Nanobody swaps against a YoeB-family toxin: notes on the interface

A tryptophan on a β-strand of the target is the landmark of this site: a broad aromatic face beside a strand edge, with a charged helical surface close by. The target is a YoeB-family toxin from Loigolactobacillus, the toxin half of a type II toxin-antitoxin system. The binder is a nanobody. Every structure and every outcome on this page is computed; none is measured.

Target sequence: MGNFKVLEHHSITKQRTKLAQAQLLNIYEHILDQLADNPFTQNYQMELLEPRNKRPKTYSMRINNQHRVVYTVDKATKTVRVWSAWTHYEKTVKQLKQ
Starting binder: QVKLEESGGGSVQAGGSLRLSCAASGHTGSISSAGWFRQVPGKEREGVARISRGGGSTWYADSVRDRFTISQDNAKNTVYLQMNSLKLEDTAIYYCTLLLRDSSGEWGVYYVWGQGTQVTVSS

Computed backbone of the complex, before any changes:
């Protein structure tokens, strides 16, 4: 098993269909494998997203120039939550409010 | 805790067929998405096939397209990889990944690989 538990938000179910149609599903799942292993690697152009002082911190890894995997990490429980894998980055950040 | 179990590997002559299975135990949810990858010692892992949501979307690596078929049996919480027309270069350890969800859950759990199952193709 990987070092981190990876949780996928249910809204990504429909995004997986779009990713498959665009032939991007393989790279998306390679990113999930990377997140399970180490969510803090600099692979896939990993970025810390704005606002940087928000908790939990929000990160992204790029699928390509248009689409990102947007995720948060809980270090205490070693849990990664993947919120989005399609171009709606700003909407996804809004959904991260508690 | 949920455990993944790959099985169905073995030795076969080139041109032959094998069917791999991947099952999850200890979970009450159903398979939402699944995938297979393979690894030859000393080389990077290679994605082989993926399936999502009841079989509505599939992906295959170019090296296996038209020879391998991924499928799932939701009643058994099992994913299969039917491998036909096997070649020497298909020799590898095969691993699965599963995304499991329960019907009430906001979150699915993405499980990566068990111990793998060896496939050996000989001439």
């Amino acid at each position: 098993m990987g070092n981190f538990k990876v949780l996928e938000h249910h809204s990504i179910t429909k995004q997986r269909t779009k990713l498959a149609q665009a032939q991007l599903l393989n790279i998306y799942e390679h990113i999930l494998d990377q997140l399970a292993d180490n969510p803090f690697t600099q692979n896939y152009q990993m970025e810390l997203l704005e606002p940087r002082n928000k908790r939990p911190k929000t990160y992204s890894m790029r699928i390509n120039n248009q689409h990102r995997v947007v995720y948060t990490v809980d270090k205490a429980t070693k849990t990664v939550r993947v919120w989005s894998a399609w171009t709606h980055y700003e909407k996804t950040v809004k959904q991260l409010k508690q | 805790q949920v455990k993944l179990e790959e099985s169905g590997g073995g030795s076969v002559q080139a041109g032959g067929s094998l069917r791999l299975s991947c099952a999850a135990s200890g979970h009450t949810g159903s398979i939402s998405s699944a995938g297979w990858f393979r690894q030859v010692p000393g080389k990077e892992r290679e994605g082989v096939a993926r399936i999502s949501r009841g079989g509505g979307s599939t992906w295959y690596a170019d090296s296996v397209r038209d020879r391998f078929t991924i499928s799932q049996d939701n009643a058994k919480n099992t994913v299969y990889l039917q491998m036909n027309s096997l070649k020497l270069e298909d020799t590898a350890i095969y691993y699965c990944t599963l995304l499991l969800r329960d019907s009430s859950g906001e979150w699915g759990v993405y499980y990566v690989w068990g111990q793998g199952t060896q496939v050996t193709v000989s001439s």

Both chains are numbered sequentially as shown, so binder numbers do not follow an antibody scheme. The landmark is the target's Trp83. In the starting model, binder Trp107 in CDR3 packs against it and against target Leu7, Glu8, His9 and Arg81. Next to it, the backbones of binder Glu106 and Gly108 pair with the target strand at His10 and Glu8. In CDR2, binder Arg50 forms a salt bridge with target Glu29, and Trp59 rests on Asn26. Each candidate below applies one or more swaps to the incumbent, the best design so far.

1. The outcome of Ser52→Ala (CDR2) with Tyr110→Arg (CDR3) for engagement of the target is predicted to be an improvement, and this candidate becomes the incumbent. Tyr110 makes only slight contact with target Val6. Arg110 pairs with Val6 through its backbone, packs on Val6 and Leu32, and forms salt bridges with Glu29 and Asp33. Ala52 gains contact with Arg16, while binder Glu106 gives up its hydrogen bond to His9. A likely reason is charge: a positive side chain suits two acidic target residues.

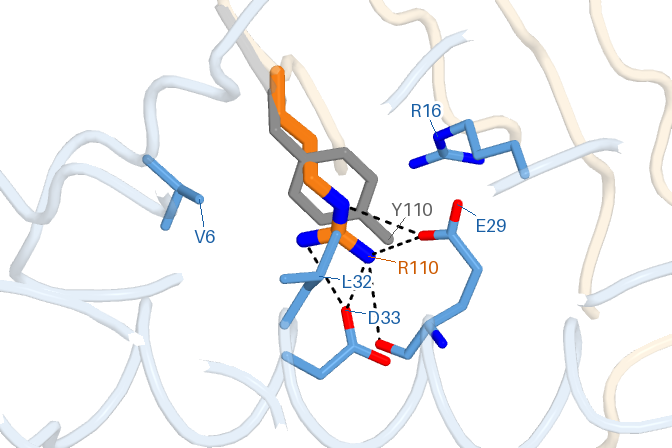
Tyr110→Arg beside target Val6, Arg16, Glu29, Leu32 and Asp33, with the old side chain gray, the new one orange and the target blue. Only one of the repeated predictions is pictured each time, with dashes for its possible hydrogen bonds; the text goes by what most predictions agree on, which may be fewer bonds.

2. When Ser33→Tyr (CDR1) and Arg50→Gln (CDR2) are introduced into the incumbent, binding to the target is predicted to improve, so both are carried forward. Tyr33 keeps the contact and hydrogen bond that Ser33 has with target Arg16. Gln50 loses the salt bridge with Glu29 and hydrogen-bonds to Thr17 instead. The pose shifts: binder Phe37 now packs on Leu25 and Glu29, and Trp59 trades Asn26 for Ala20. The larger aromatic side chain at 33 may help, but the two swaps are not separated.

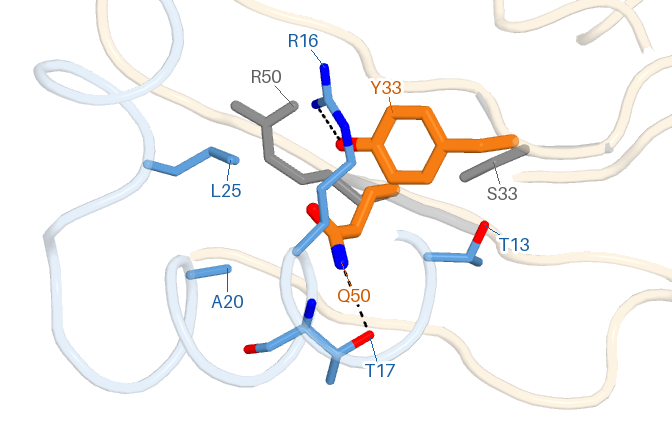
Ser33→Tyr and Arg50→Gln near target Thr13, Arg16, Thr17, Ala20 and Leu25, with the old binder laid onto the new pose.

3. The binder with Gln50→Gly, Arg53→Ile (both CDR2) and Trp107→Phe (CDR3) should, by prediction, bind the target more avidly than the incumbent, and it takes over that role. Phe107 touches the same five target residues as Trp107. Gly50 drops the hydrogen bond to Thr17, and position 53 has no steady target contact before or after. Elsewhere, Tyr33 loses its hydrogen bond to Arg16 but packs on Thr13, as does Ala52, and Trp59 reaches Thr17. These modest changes do not show which swap matters.

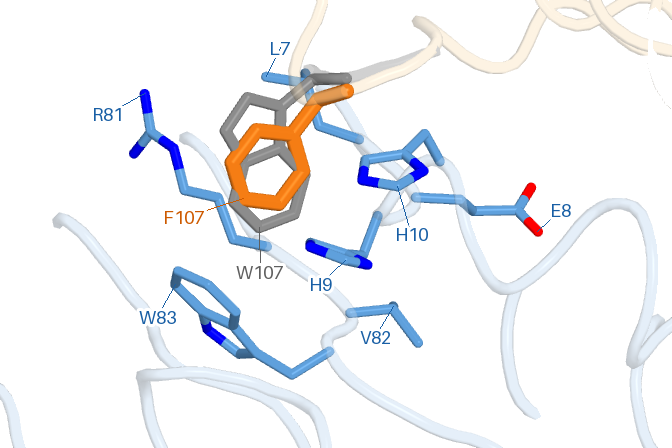
Trp107→Phe among target Leu7, Glu8, His9, His10, Arg81, Val82 and Trp83.

4. Under Phe107→Ser and Arg110→His, both in CDR3, the predicted affinity of this binder moves sharply downward, and the incumbent stays. Phe107 covers Trp83 and its neighbors, while Arg110 holds Glu29 and Asp33 despite sitting near the like-charged Arg16. The model does not settle on a placement for the variant, so there are no new contacts to compare. Serine is small and polar, which probably makes it a poor stand-in for an aromatic ring here, though the histidine swap may share the blame.

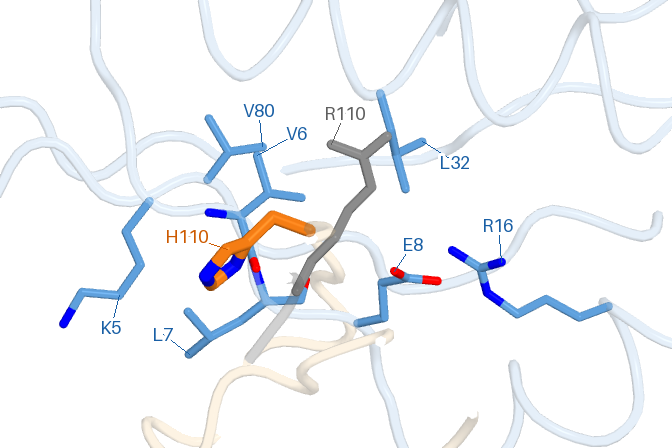
Arg110→His, laid onto the incumbent's pose, with target Lys5, Val6, Leu7, Glu8, Arg16, Leu32 and Val80.

5. Looked at Tyr33→Asn, Val109→Ala and Arg110→Asn today. Predicted call: strongly reduces binding, so none is kept. In the incumbent, Tyr33 packs on target Thr13 and Arg16, Val109 on Lys5 and Leu7, and Arg110 bridges to Glu29 and Asp33. The variant's own pose is too uncertain to read. Asparagine at 110 carries no charge to offer those two acids, a plausible contributor among three simultaneous swaps.

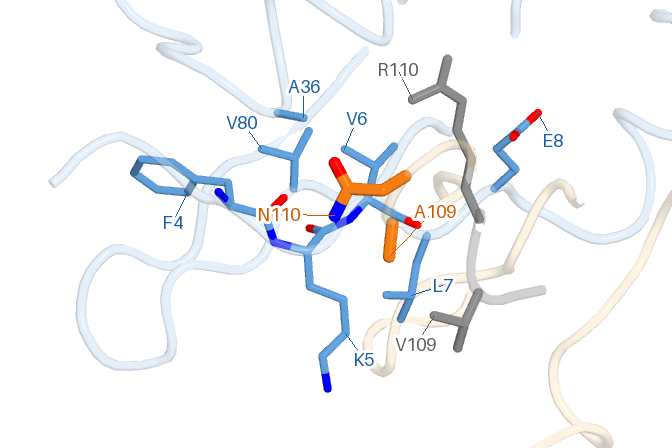
Val109→Ala and Arg110→Asn, laid onto the incumbent's pose, with target Phe4, Lys5, Val6, Leu7, Glu8, Ala36 and Val80.

6. Now, when it comes to Tyr33→Arg, Glu106→Lys and Phe107→Leu, binding to the target is predicted to get much worse, and the incumbent is unchanged. Its Glu106 forms a salt bridge with target Lys94 as well as a backbone hydrogen bond with His10. Again the model offers no trustworthy placement for the variant. Lysine at 106 would probably set two positive charges against each other, but the share of each swap is unknown.

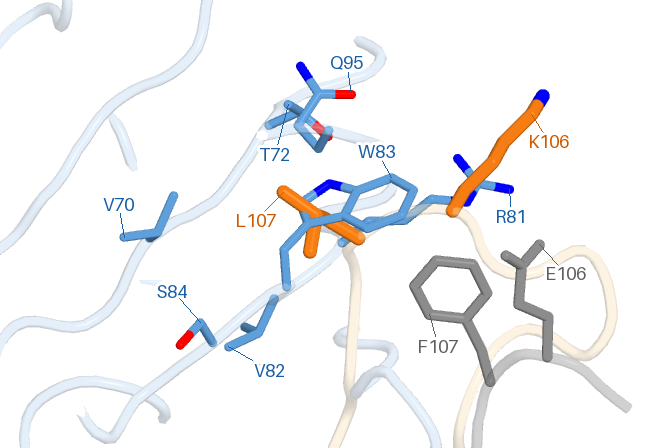
Glu106→Lys and Phe107→Leu, laid onto the incumbent's pose, with target Val70, Thr72, Arg81, Val82, Trp83, Ser84 and Gln95.

7. The outcome of Ser57→Thr (CDR2) with Leu99→Ile (CDR3) for engagement of the target is predicted to be essentially no change, and the incumbent is retained. Ser57 hydrogen-bonds to target Thr17; Thr57 only packs on it. Leu99 packs on Glu8, and Ile99 touches both Glu8 and Arg16. Both swaps exchange similar side chains, which may be why so little changes.

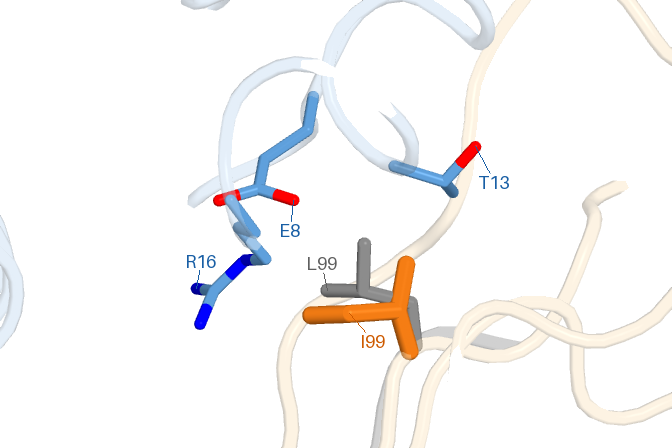
Leu99→Ile beside target Glu8, Thr13 and Arg16.

8. When Tyr33→Asp and Val109→Ile are introduced into the incumbent, binding to the target is predicted to weaken greatly; neither is kept. Asp33 still touches Thr13 but no longer Arg16, and Ile109 keeps Leu7 but loses Lys5. The pose shifts, and hydrogen bonds from binder Glu44 to His30 and Ser57 to Thr17 disappear. Aspartate's smaller, non-aromatic side chain may cover less of the target, though the isoleucine swap cannot be cleared.

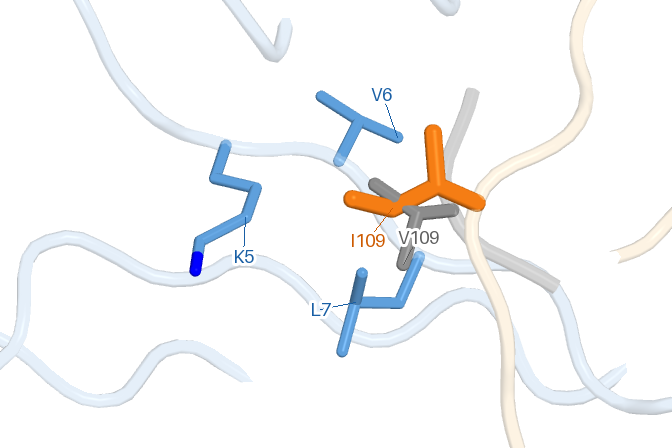
Val109→Ile with target Lys5, Val6 and Leu7.

9. The binder with Ala52→Ser, Phe107→Trp and Arg110→Tyr should, by prediction, bind the target far less avidly than the incumbent, which therefore stays. All three restore starting residues. Trp107 meets the same five target residues as Phe107, and Ser52 hydrogen-bonds to Asn26 and Glu29. Tyr110, however, packs on Lys5 and Leu7 and has no salt bridges, and the whole pose differs. Losing the positive charge at 110 is a reasonable suspect, not an isolated cause.

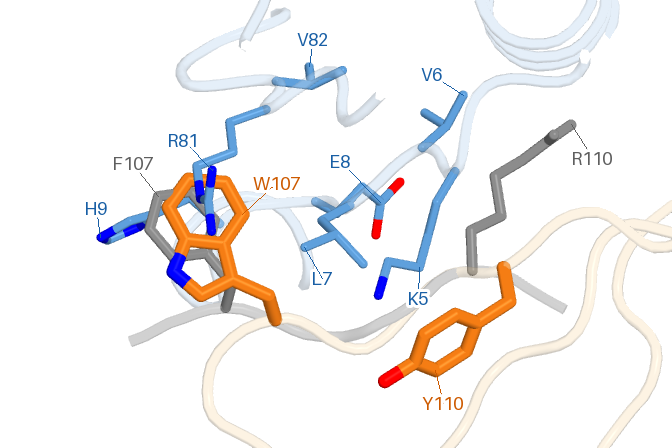
Phe107→Trp and Arg110→Tyr with target Lys5, Val6, Leu7, Glu8, His9, Arg81 and Val82.

10. Under Val109→Phe and Arg110→Pro, the predicted affinity of this binder moves far downward, and the swaps are dropped. Phe109 leaves Lys5 and Leu7 for Val70 and Ser84, while Pro110 has no steady target contact at all. The binder adopts a different pose. Proline cannot supply the charge that pairs with Glu29 and Asp33, which probably contributes, alongside the bulkier side chain next door.

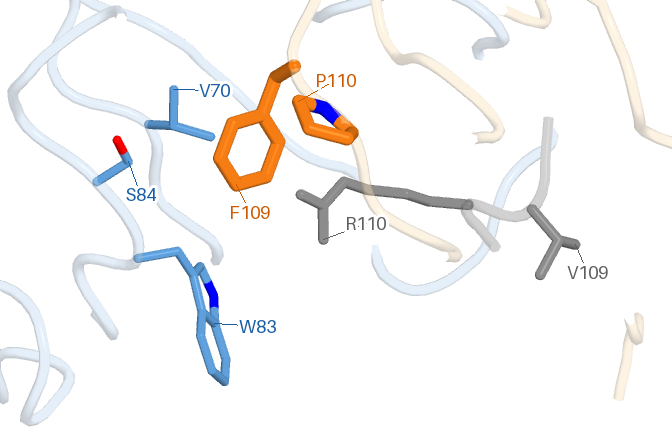
Val109→Phe and Arg110→Pro near target Val70, Trp83 and Ser84, with the old binder laid onto the new pose.

11. Looked at Phe107→Leu, Val109→Asn and Arg110→Leu today. Predicted call: strongly reduces binding, with the incumbent kept. Three neighboring CDR3 contacts change together: the aromatic patch around Trp83, the packing on Lys5 and Leu7, and the salt bridges to Glu29 and Asp33. No reliable pose emerges to show what replaces them. Leucine at 110 is uncharged, so the acidic pair probably goes unanswered, but the effects remain entangled.

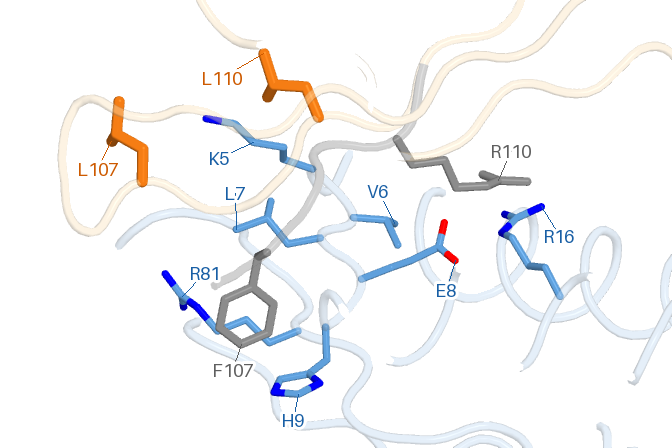
Phe107→Leu and Arg110→Leu, laid onto the incumbent's pose, with target Lys5, Val6, Leu7, Glu8, His9, Arg16 and Arg81.

12. Now, when it comes to Ser32→Thr (CDR1) and Leu99→Pro (CDR3), binding to the target is predicted to get much worse, so the incumbent holds. Thr32 gains a hydrogen bond to the backbone of Thr13, and Pro99 packs on Arg16 rather than Glu8. Meanwhile Tyr33 loses Thr13 and Arg16, and Phe37 loses Leu25. Those lost contacts fit the outcome, but they do not say which swap causes them.

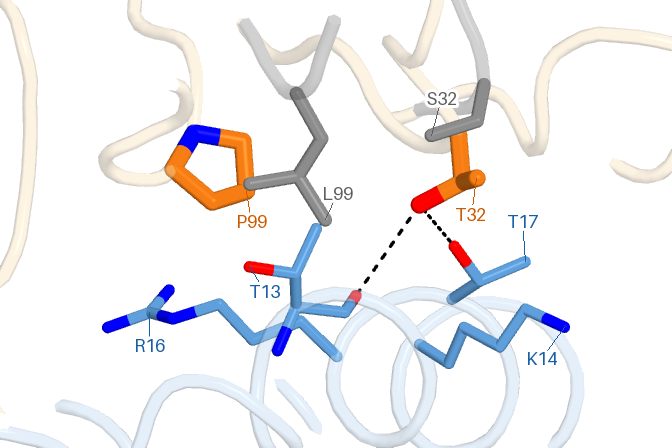
Ser32→Thr and Leu99→Pro near target Thr13, Lys14, Arg16 and Thr17, with the old binder laid onto the new pose.

13. The outcome of Tyr33→Asp with Glu106→Asp for engagement of the target is predicted to be a large loss, and neither is adopted. Asp106 keeps the backbone hydrogen bond with His10 but loses the salt bridge with Lys94. Asp33 touches His10 and Thr13, not Arg16. The pose shifts, and binder Arg45 loses its backbone hydrogen bond to Asn26. Aspartate has the right charge at 106 but is shorter than glutamate, which may explain the missing salt bridge.

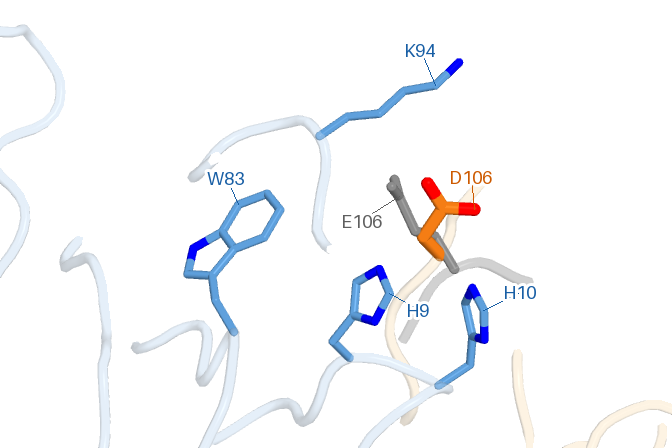
Glu106→Asp with target His9, His10, Trp83 and Lys94.

14. When Tyr33→Arg, Gly105→Leu and Phe107→Val are introduced into the incumbent, binding to the target is predicted to weaken greatly, and the design reverts. Gly105 only grazes His10, so the main contacts at stake are those of Tyr33 and Phe107. The variant's placement is unresolved. Arginine at 33 probably meets repulsion from target Arg16, while valine offers no aromatic ring at 107; their separate costs are unknown.

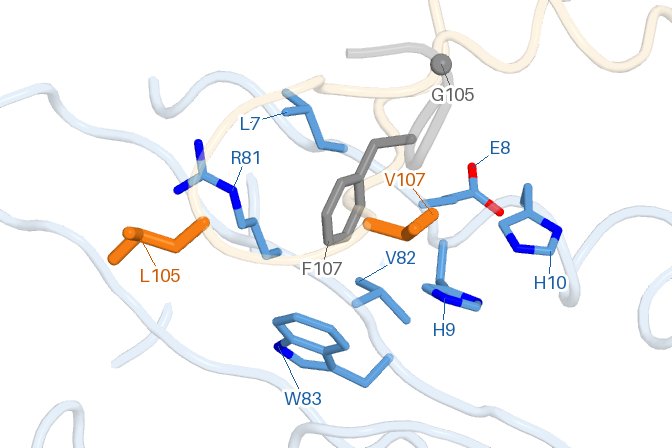
Gly105→Leu and Phe107→Val, laid onto the incumbent's pose, with target Leu7, Glu8, His9, His10, Arg81, Val82 and Trp83.

15. The binder with Gly108→Met and Val109→Arg should, by prediction, bind the target less avidly than the incumbent, so the swaps are not carried on. Met108 keeps the backbone hydrogen bond with Glu8 and adds packing on Glu8, His10 and Thr13. Arg109 still packs on Lys5 and Leu7, but Glu106 loses its salt bridge with Lys94. Placing arginine against Lys5 is probably unfavorable because the charges match.

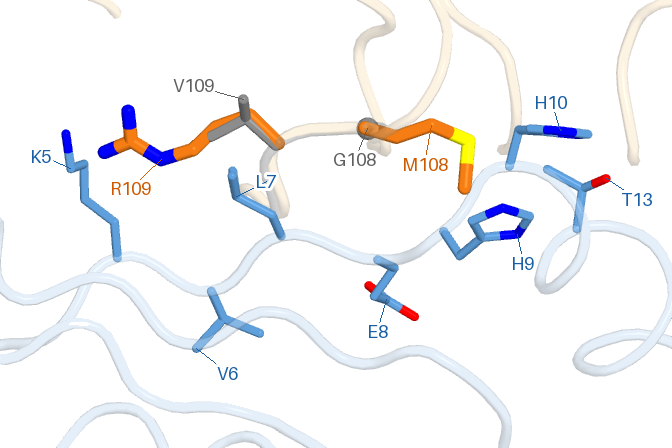
Gly108→Met and Val109→Arg with target Lys5, Val6, Leu7, Glu8, His9, His10 and Thr13.

16. Under Ser32→Gly, Tyr33→Trp and Glu106→Ala, the predicted affinity of this binder moves downward, and the incumbent remains. Trp33 keeps Thr13 and Arg16 and adds Leu25, but Trp59 loses Thr17 and Leu25. Ala106 retains the backbone hydrogen bond with His10 without the salt bridge to Lys94. Alanine has no charge to offer that lysine, a likely part of the loss.

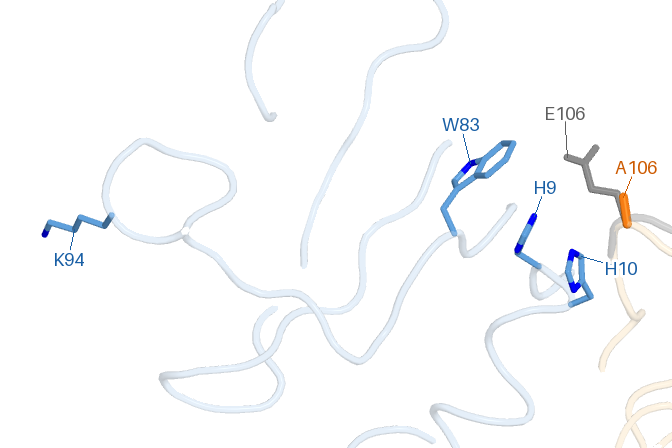
Glu106→Ala with target His9, His10, Trp83 and Lys94.

The overall best is the candidate from paragraph 3, predicted to bind far better than the starting binder. It carries Tyr33, Gly50, Ala52, Ile53, Phe107 and Arg110.

Final binder: QVKLEESGGGSVQAGGSLRLSCAASGHTGSISYAGWFRQVPGKEREGVAGIAIGGGSTWYADSVRDRFTISQDNAKNTVYLQMNSLKLEDTAIYYCTLLLRDSSGEFGVRYVWGQGTQVTVSS

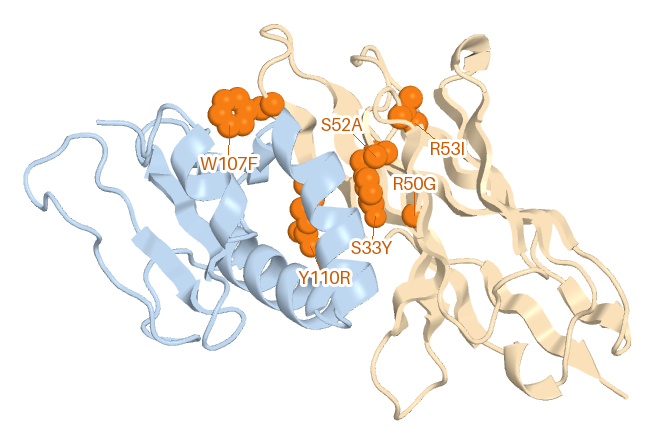
The whole final complex, with the target pale blue, the binder pale orange and the side chains that differ from the start as orange spheres.

What this target wants from a binder

The predictions favor a CDR3 that runs along the target strand from Val6 to His10, with backbone hydrogen bonds from positions 106, 108 and 110. Position 107 favors an aromatic side chain against Trp83: Phe and Trp make the same contacts, while Ser, Leu and Val appear only in much weaker candidates. Position 110 favors Arg, which answers Glu29 and Asp33; His, Asn, Tyr, Pro and Leu all accompany large predicted losses. Position 106 favors Glu, long enough to reach Lys94, over Asp, Ala or Lys. Val suits 109, where no replacement tried does better.

On the helical side, Tyr33 is the best choice seen against Thr13 and Arg16. Asp, Asn and Arg there coincide with large losses, Trp with a milder one. Trp59 and Phe37 add packing around Leu25. Positions 57 and 99 accept Thr and Ile together, but Pro at 99 belongs to a much weaker candidate. Gly50 and Ile53 make no steady contact, so their value is unexplained.

What to avoid is extra positive charge near Arg16, Lys5 or Lys94, and loss of the charge at 110 or the ring at 107. Most of these swaps are tested in company, so each preference is a strong hint, not an isolated effect.